# Mutating a nanobody against a Streptomyces anti-anti-sigma factor

The target is an anti-anti-sigma factor from Streptomyces.

Target sequence: MDGVTVAQYEGRGVRVVVARGSYDMHSITSLADALDTATREHRKVVLDASGITFADSTLLNLLILTHQATDLRVAAPTQQLRRVLELTGVDAVLTVRATVEEAAAC

Starting nanobody binder, numbered sequentially along the chain: DVQLVESGGGLVQPGGSLRLSCAASGFTDDIDATGWFRQAPGKEREFIGTISDGYGIIWYAVSEKGRFTISRDNSKNTLYLQMNSLRPEDTAVYYCARVALDEGGDIEIYWGQGTLVTVSS

Backbone model:
């Protein structure tokens, strides 16, 4: 395996997708599948990014495309991921919050 | 040598248009994104929009919806910012920036020197 795991749960009427590991074009498929399923079933989806250790344009593209399909929020990014989201302007397009609870509430 | 060079800035009347260019050279990384930012005097740098490398997905700051358009010419390795319906509030130095993520997980950001846009009657 490529060292990624994807889990999901529901709370407060929101689907939470939990991603762990390093994401690139070789490892993205399970997360992309989970987010695609979530967009078909829910109007608000939170990605718990606390376990994401590496990301490149593959993840950024997935986040943007997912947000176009549903109200995607990103919760708890690491400091490095938060900096990537800021420098690329993704955080100006979709909601980024420090906790899952905050991302779900807004 | 890695370089980003902005051009196309100048003085324009309110309501006018400008097209800015960002010529890139010396980049070898396959995974990055290139975008436009601006900074007015005494203000924080403000995001305008980004295009991802590879797939070419474009996203913009919500505040600039409809007036600014990003396009790319891969044969010239050049990114463009078309700005329409310019207002005095658009006066700023405009920068292009490229974000590269190397294999070690380090973030590298490259900024151009900027091109000044002045919107004044």
């Amino acid at each position: 395996m490529d060292g990624v795991t994807v889990a999901q749960y529901e709370g407060r009427g929101v689907r939470v997708v939990v991603a762990r590991g390093s994401y690139d074009m070789h490892s993205i498929t399970s997360l992309a599948d989970a987010l695609d399923t979530a967009t078909r079933e829910h109007r608000k989806v939170v990605l718990d990014a606390s376990g994401i250790t590496f990301a490149d344009s593959t993840l950024l593209n997935l986040l943007i495309l997912t947000h176009q399909a549903t109200d995607l929020r990103v919760a708890a990014p690491t400091q490095q991921l938060r900096r990537v989201l800021e420098l690329t302007g993704v955080d100006a397009v979709l909601t980024v919050r420090a906790t899952v609870e905050e991302a779900a509430a807004c | 040598d890695v370089q980003l060079v902005e051009s196309g800035g100048g003085l324009v009347q309110p309501g006018g248009s400008l097209r800015l260019s960002c010529a890139a050279s010396g980049f070898t990384d396959d995974i990055d994104a290139t975008g436009w930012f601006r900074q007015a005097p005494g203000k924080e740098r403000e995001f305008i929009g980004t295009i991802s490398d590879g797939y070419g997905i474009i996203w913009y700051a919500v505040s600039e919806k409809g007036r600014f358009t990003i396009s790319r010419d891969n044969s010239k390795n050049t990114l463009y910012l078309q700005m329409n319906s310019l207002r005095p509030e658009d006066t700023a130095v405009y920068y292009c920036a490229r974000v590269a993520l190397d294999e070690g997980g380090d973030i590298e950001i490259y900024w151009g020197q900027g091109t000044l846009v002045t919107v004044s009657s």

All structures and outcomes here are computed predictions, and none is a measurement.

## Trial 1: S to D at position 52, I to V at position 107

Binder S52 in CDR2 hydrogen-bonds to target N61, and binder I107 in CDR3 rests against target R83 and V84. What do aspartate and valine do here?

Prediction: The modelled interface deteriorates, so the starting design remains the baseline. D52 keeps the bond, but V107 loses target R83. Shorter reach may be responsible, though the new charge could also matter.

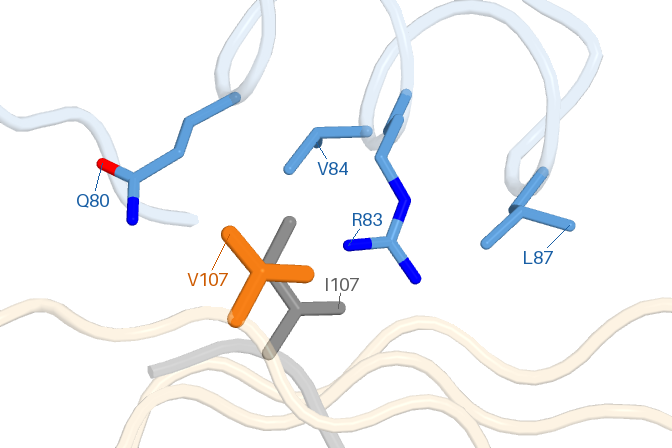
I to V at position 107, with the old side chain gray, the new one orange, and target Q80, R83, V84 and L87 blue. Dashes in these pictures mark polar contacts in a single prediction; the description keeps to bonds found in a majority of the models.

## Trial 2: G to F at position 54, L to F at position 101

Binder G54 in CDR2 has no consistent contact, while L101 in CDR3 touches target D56 and V84. How do two phenylalanines fare?

Prediction: Predicted binding is improved, and both mutations enter the baseline. Binder F54 reaches target M25, and F101 adds target A55. Binder I31 and Y55 gain hydrogen bonds to target S57 and T58, respectively, while S52 loses its bond. The rings probably cover more of the target's loops, but neither can be credited alone.

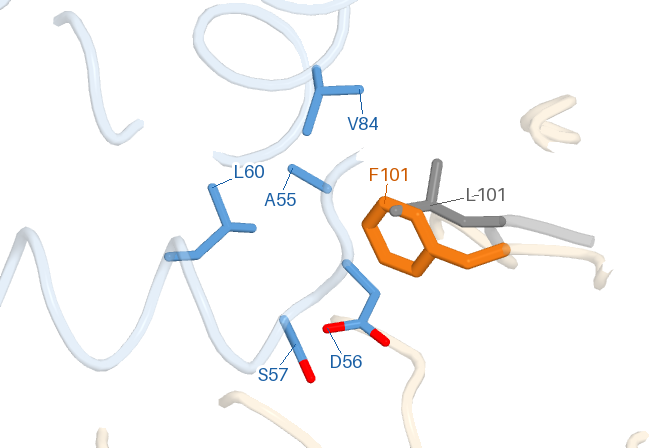
L to F at position 101, with target A55, D56, S57, L60 and V84.

## Trial 3: I to F at position 107

Binder I107 lies against R83 and V84 on a target helix. What happens with a ring in its place?

Prediction: Predicted affinity increases, and F107 is carried forward. It keeps both contacts and adds target Q80 and L87, suggesting that a broad ring spans more of this helical face.

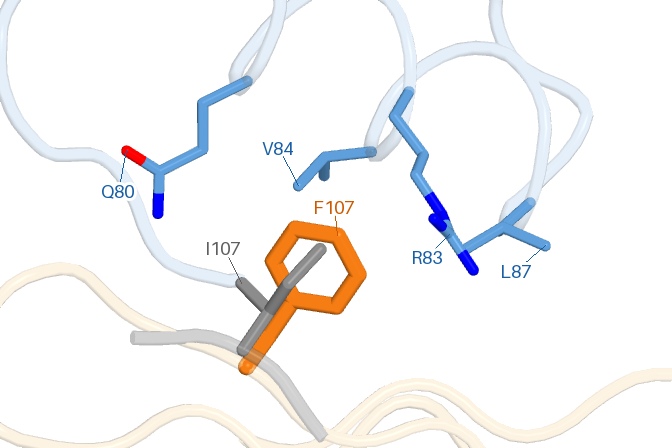
I to F at position 107, with target Q80, R83, V84 and L87.

## Trial 4: Y to N at position 55

Binder Y55 in CDR2 touches target S57, T58 and N61 and hydrogen-bonds to T58. How does asparagine compare?

Prediction: Predicted binding is weaker, so Y55 stays. N55 hydrogen-bonds to target N61 but gives up the tyrosine's contacts. One polar link apparently cannot replace both the ring's packing and its bond.

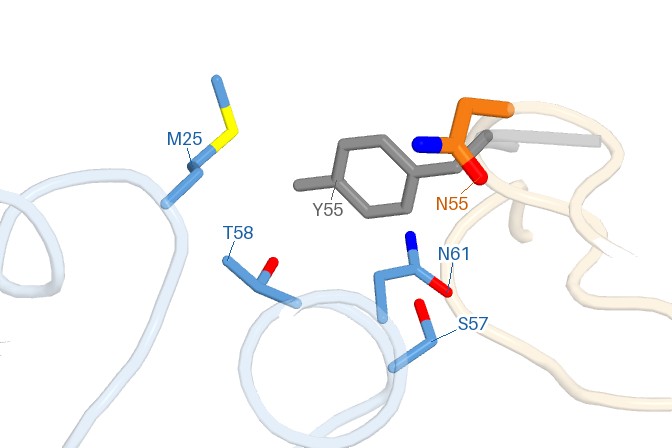
Y to N at position 55, with target M25, S57, T58 and N61.

## Trial 5: W to R at position 59

Binder W59 in CDR2 sits against target I64, V90 and V93 and hydrogen-bonds to the backbone of target T88. What does arginine change?

Prediction: Predicted affinity decreases, and W59 is retained. The binder sits differently on the target, with R59 touching target A92. A flexible, charged side chain probably suits the hydrophobic patch less well than tryptophan does.

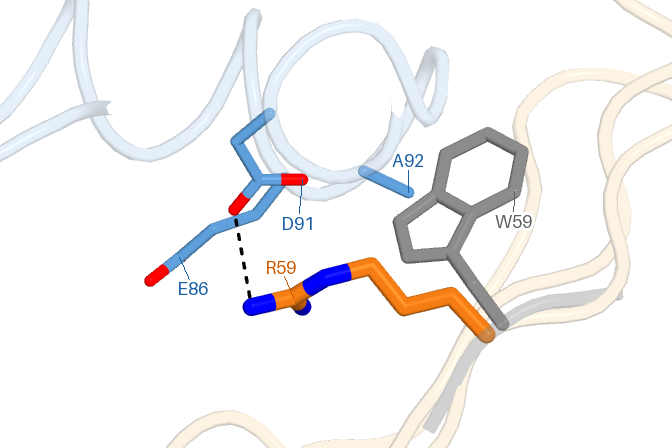
W to R at position 59, with the old binder overlaid on the new pose beside target E86, D91 and A92.

## Trial 6: V to F at position 99

Binder V99 in CDR3 contacts target L87 and T88. What is the effect of a larger hydrophobic residue?

Prediction: The modelled interface deteriorates, leaving V99 in place. F99 touches the same pair. Binder I57 and W59 gain contacts, but F107 loses target Q80 and R83, so the added bulk may disturb that ring's fit.

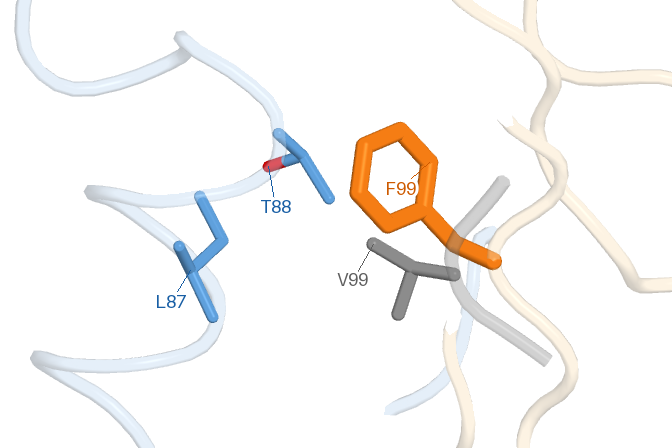
V to F at position 99, with target L87 and T88.

## Trial 7: D to E at position 106

Binder D106 in CDR3 only grazes target Q80. Does lengthening the acid matter?

Prediction: Predicted binding is essentially unchanged, and the baseline stands. E106 also just brushes Q80, so the extra length seems to find no use.

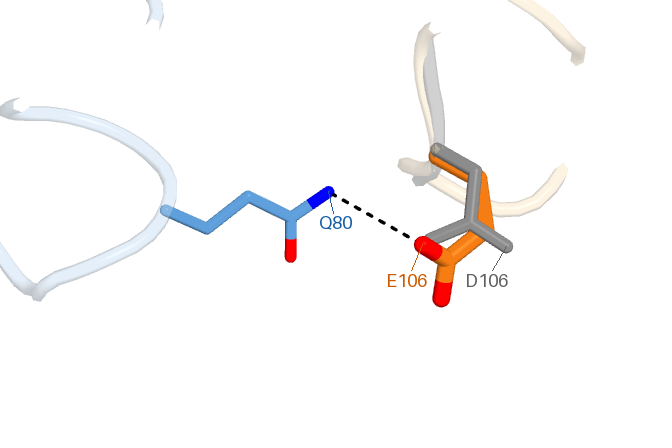
D to E at position 106, with target Q80.

## Trial 8: D to T at position 32

Binder D32 in CDR1 has marginal contact with target S57. How does threonine fare?

Prediction: Predicted binding is reduced, and D32 stays. T32 is equally peripheral, but neighbouring I31 loses its backbone hydrogen bond to target S57. Aspartate may help hold the loop in position for that bond.

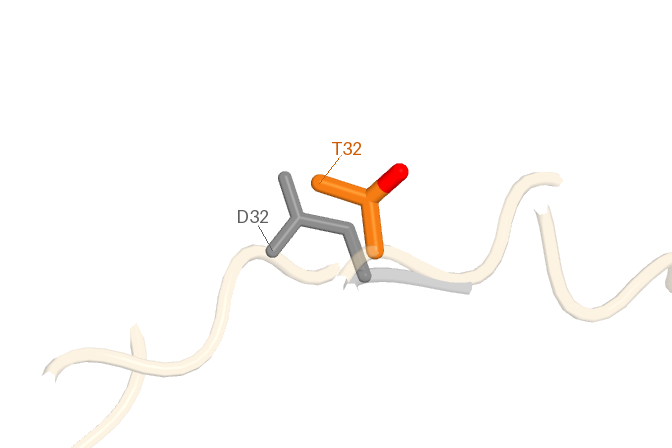
D to T at position 32, with no target residue near enough to draw.

## Trial 9: T to I at position 50, S to N at position 52

In CDR2, binder T50 hydrogen-bonds to the backbone of target T88, while S52 skims target S57 and N61. What follows from isoleucine and asparagine?

Prediction: Predicted affinity decreases sharply, and neither mutation is kept. The binder cannot be placed reliably, so its new contacts are unknown. Losing the threonine hydroxyl is a plausible cause, but N52 may contribute.

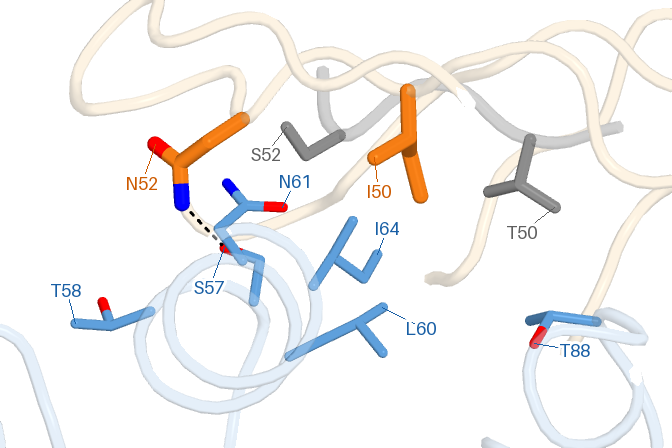
T to I at position 50 and S to N at position 52, with target residues including S57, N61 and T88.

## Trial 10: F to V at position 101, G to F at position 104

Binder F101 covers target A55, D56 and V84, while G104, also in CDR3, has no stable contact. What if the loop's ring moves from 101 to 104?

Prediction: Predicted binding is much weaker, so the baseline holds. V101 touches only target F54, and F104 finds no lasting partner. Valine is probably too short to replace the ring, though losing glycine could also alter the loop.

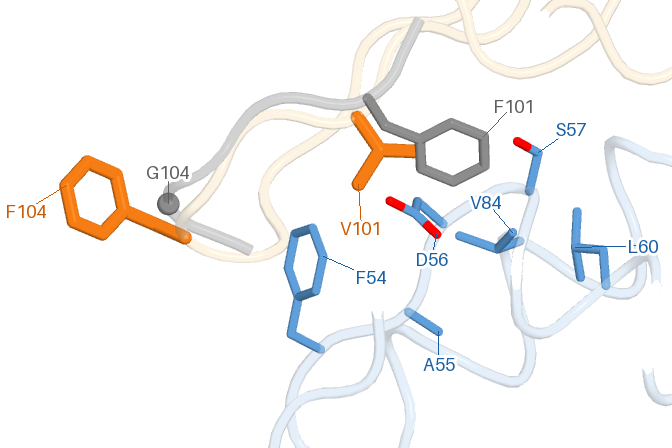
F to V at position 101 and G to F at position 104, with target residues including F54, A55, D56 and V84.

## Trial 11: A to S at position 100

Binder A100 in CDR3 makes no persistent contact with the target. What does adding a hydroxyl do?

Prediction: Predicted affinity stays about level, and A100 remains. Serine does not engage the target either, which likely explains the result.

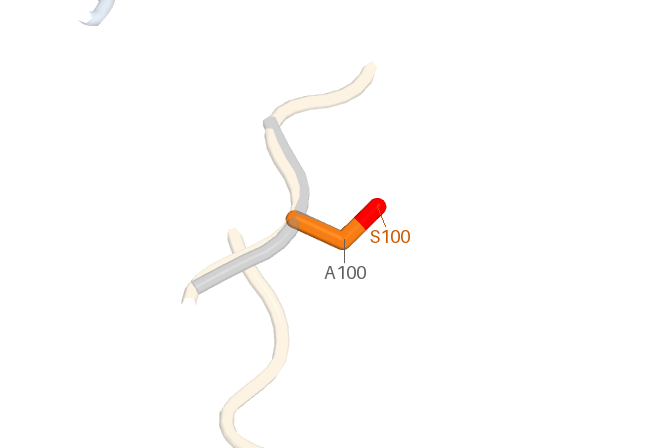
A to S at position 100, with no target residue near enough to draw.

## Trial 12: F to M at position 107

Binder F107 spans target Q80, R83, V84 and L87. How does methionine compare?

Prediction: Predicted binding is reduced, so F107 is retained. M107 loses target Q80 while keeping the others. A flexible chain probably covers this helix less fully than a flat ring.

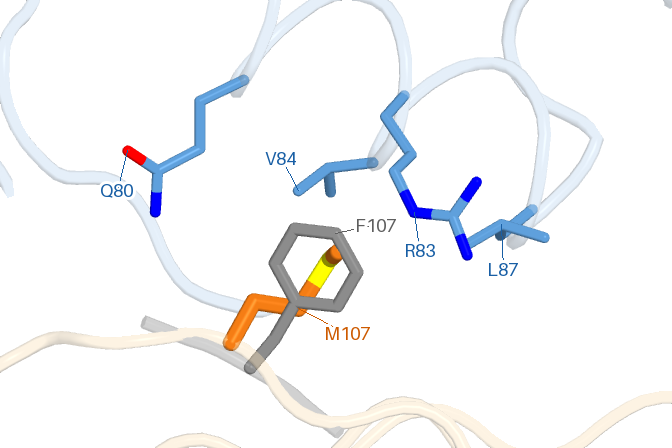
F to M at position 107, with target Q80, R83, V84 and L87.

## Trial 13: I to L at position 31, T to E at position 34

In CDR1, binder I31 touches target D56 and hydrogen-bonds through its backbone to target S57. Binder T34 has no regular partner. What do leucine and glutamate change?

Prediction: The modelled interface fares about the same, and neither mutation is adopted. L31 loses target D56 but keeps the backbone bond, which may matter more. E34 remains unengaged.

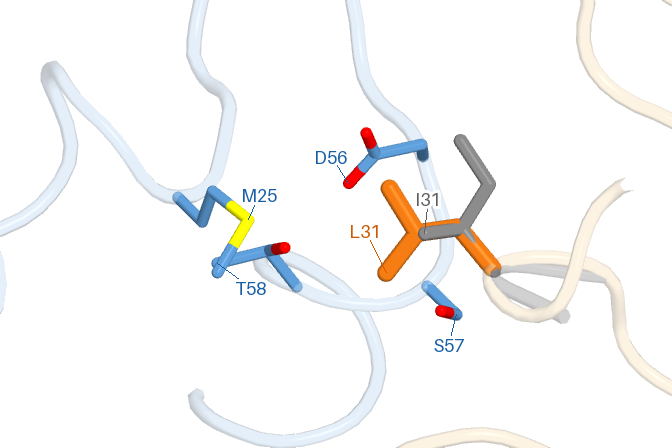
I to L at position 31, with target M25, D56, S57 and T58.

## Trial 14: G to F at position 105

The backbone of binder G105 in CDR3 hydrogen-bonds to target Q80. What happens when a ring is added?

Prediction: Predicted binding is roughly unchanged, and G105 stays. F105 contacts target T53, F54, A55, Q80, L81 and V84, but the bond disappears. The new packing may merely offset the loss of that bond and of glycine's flexibility.

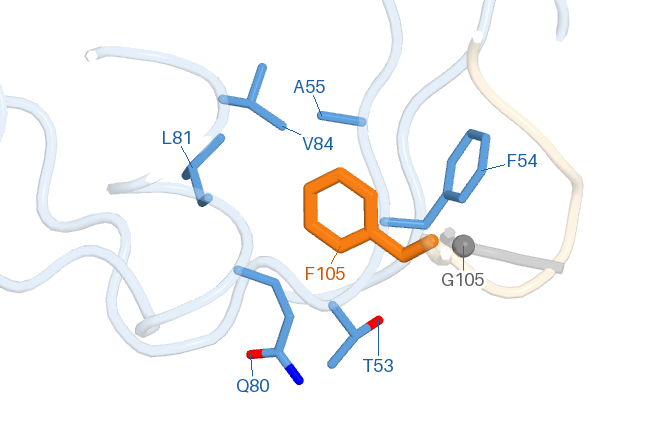
G to F at position 105, with target T53, F54, A55, Q80, L81 and V84.

## Trial 15: F to H at position 101, D to H at position 106

Binder F101 rests on target A55, D56 and V84, and D106 brushes target Q80. How do two histidines fare?

Prediction: The modelled interface deteriorates severely, and both are discarded. H101 touches only target F54, and H106 has no stable partner. Binder I31 and G105 lose their backbone hydrogen bonds, although D32 gains a bond to the target's S57 backbone. The more polar ring at 101 may fit poorly, but its effect is not isolated.

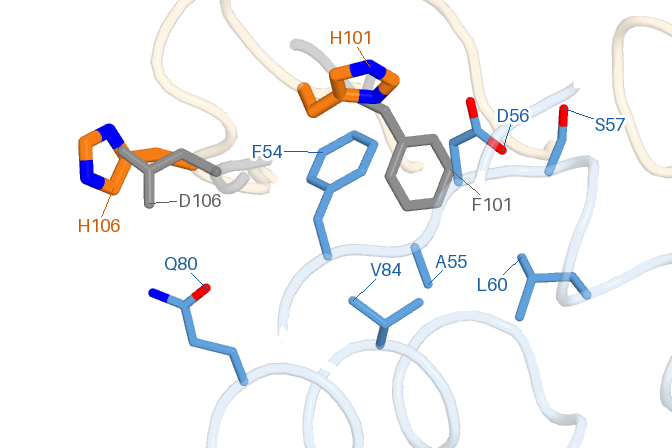
F to H at position 101 and D to H at position 106, with target residues including F54, A55, D56, Q80 and V84.

## Trial 16: F to N at position 101, D to I at position 102

Binder F101 meets target A55, D56 and V84, while its neighbour D102 grazes target F54. What comes of asparagine and isoleucine?

Prediction: Predicted binding is greatly reduced, and the baseline stands. N101 touches target F54 and D56 and hydrogen-bonds to the A55 backbone, but loses V84. Binder I102 stays peripheral, while I31, G105 and F107 each lose an interaction. Trials 10, 15 and 16 together suggest a need for a large hydrophobic residue at 101, though each includes a second mutation.

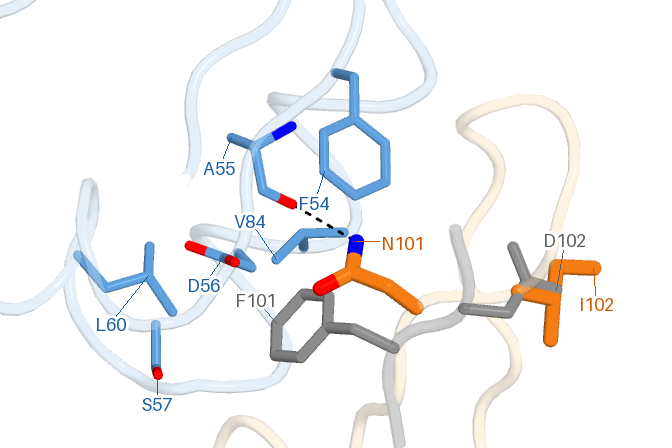
F to N at position 101 and D to I at position 102, with target residues including F54, A55, D56 and V84.

## Trial 17: I to S at position 31, D to G at position 106

Binder I31 contacts target D56 and bonds through its backbone to target S57, while D106 skims target Q80. What do smaller residues do?

Prediction: Predicted affinity hardly moves, so neither is carried forward. S31 keeps both interactions and adds a backbone-to-backbone hydrogen bond with target S57. G106 only brushes target F54 and Q80. Position 31 again seems to act mainly through its backbone.

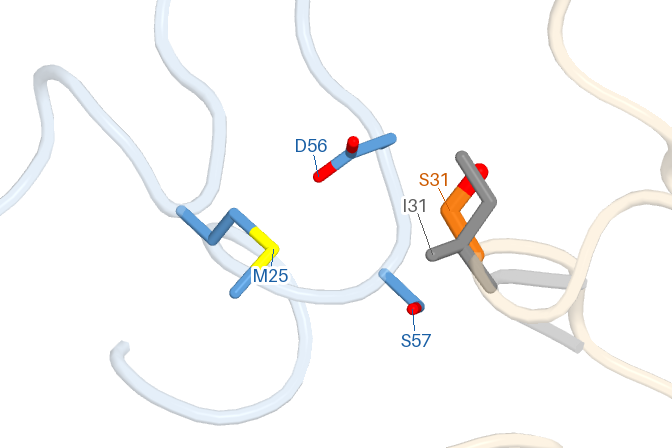
I to S at position 31, with target M25, D56 and S57.

## Trial 18: S to L at position 52

Binder S52 makes only glancing contact with target S57 and N61. How does leucine compare?

Prediction: Predicted binding is stronger, and L52 joins the baseline. It lies against target S57, L60 and N61. Binder I57 trades target N61 for I64, and W59 adds contact with target T88 and a hydrogen bond to the G89 backbone. Leucine likely fills space beside the helix with nonpolar surface that serine, aspartate and asparagine lack.

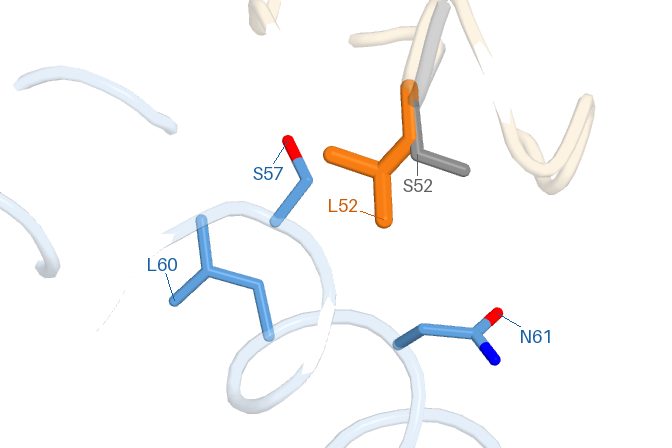
S to L at position 52, with target S57, L60 and N61.

## The resulting design

The best design carries S to L at position 52, G to F at position 54, L to F at position 101 and I to F at position 107. Its interface is modelled with confidence, and its predicted binding is much stronger than the starting design's.

Final sequence: DVQLVESGGGLVQPGGSLRLSCAASGFTDDIDATGWFRQAPGKEREFIGTILDFYGIIWYAVSEKGRFTISRDNSKNTLYLQMNSLRPEDTAVYYCARVAFDEGGDFEIYWGQGTLVTVSS

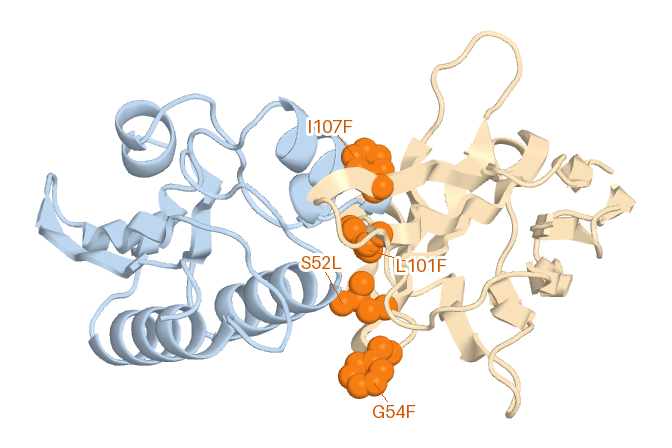
The final complex, with the target pale blue, the binder pale orange and the side chains that differ from the start as orange spheres.

## What this target wants from a binder

The predictions favor well-fitted hydrophobic side chains in CDR2 and CDR3. In CDR3, these are phenylalanine at 101, against target A55, D56 and V84, and phenylalanine at 107, along the target helix from Q80 to L87. In CDR2, they are leucine at 52 near target L60, tyrosine at 55 bonding to target T58, and tryptophan at 59 over target I64, V90 and V93. The separate contribution of binder F54 is unknown.

The favored design also keeps hydrogen bonds from binder T50 to the target's T88 backbone, and from the binder's I31 backbone to target S57, the latter perhaps supported by binder D32. Binder positions 31, 34, 100, 105 and 106 accept some substitutions without predicted gain.

The predictions argue against phenylalanine at binder position 99, arginine at 59, threonine at 32, and smaller or more polar replacements for the rings at 55, 107 and probably 101. Isoleucine at 50 together with asparagine at 52 is also strongly disfavored.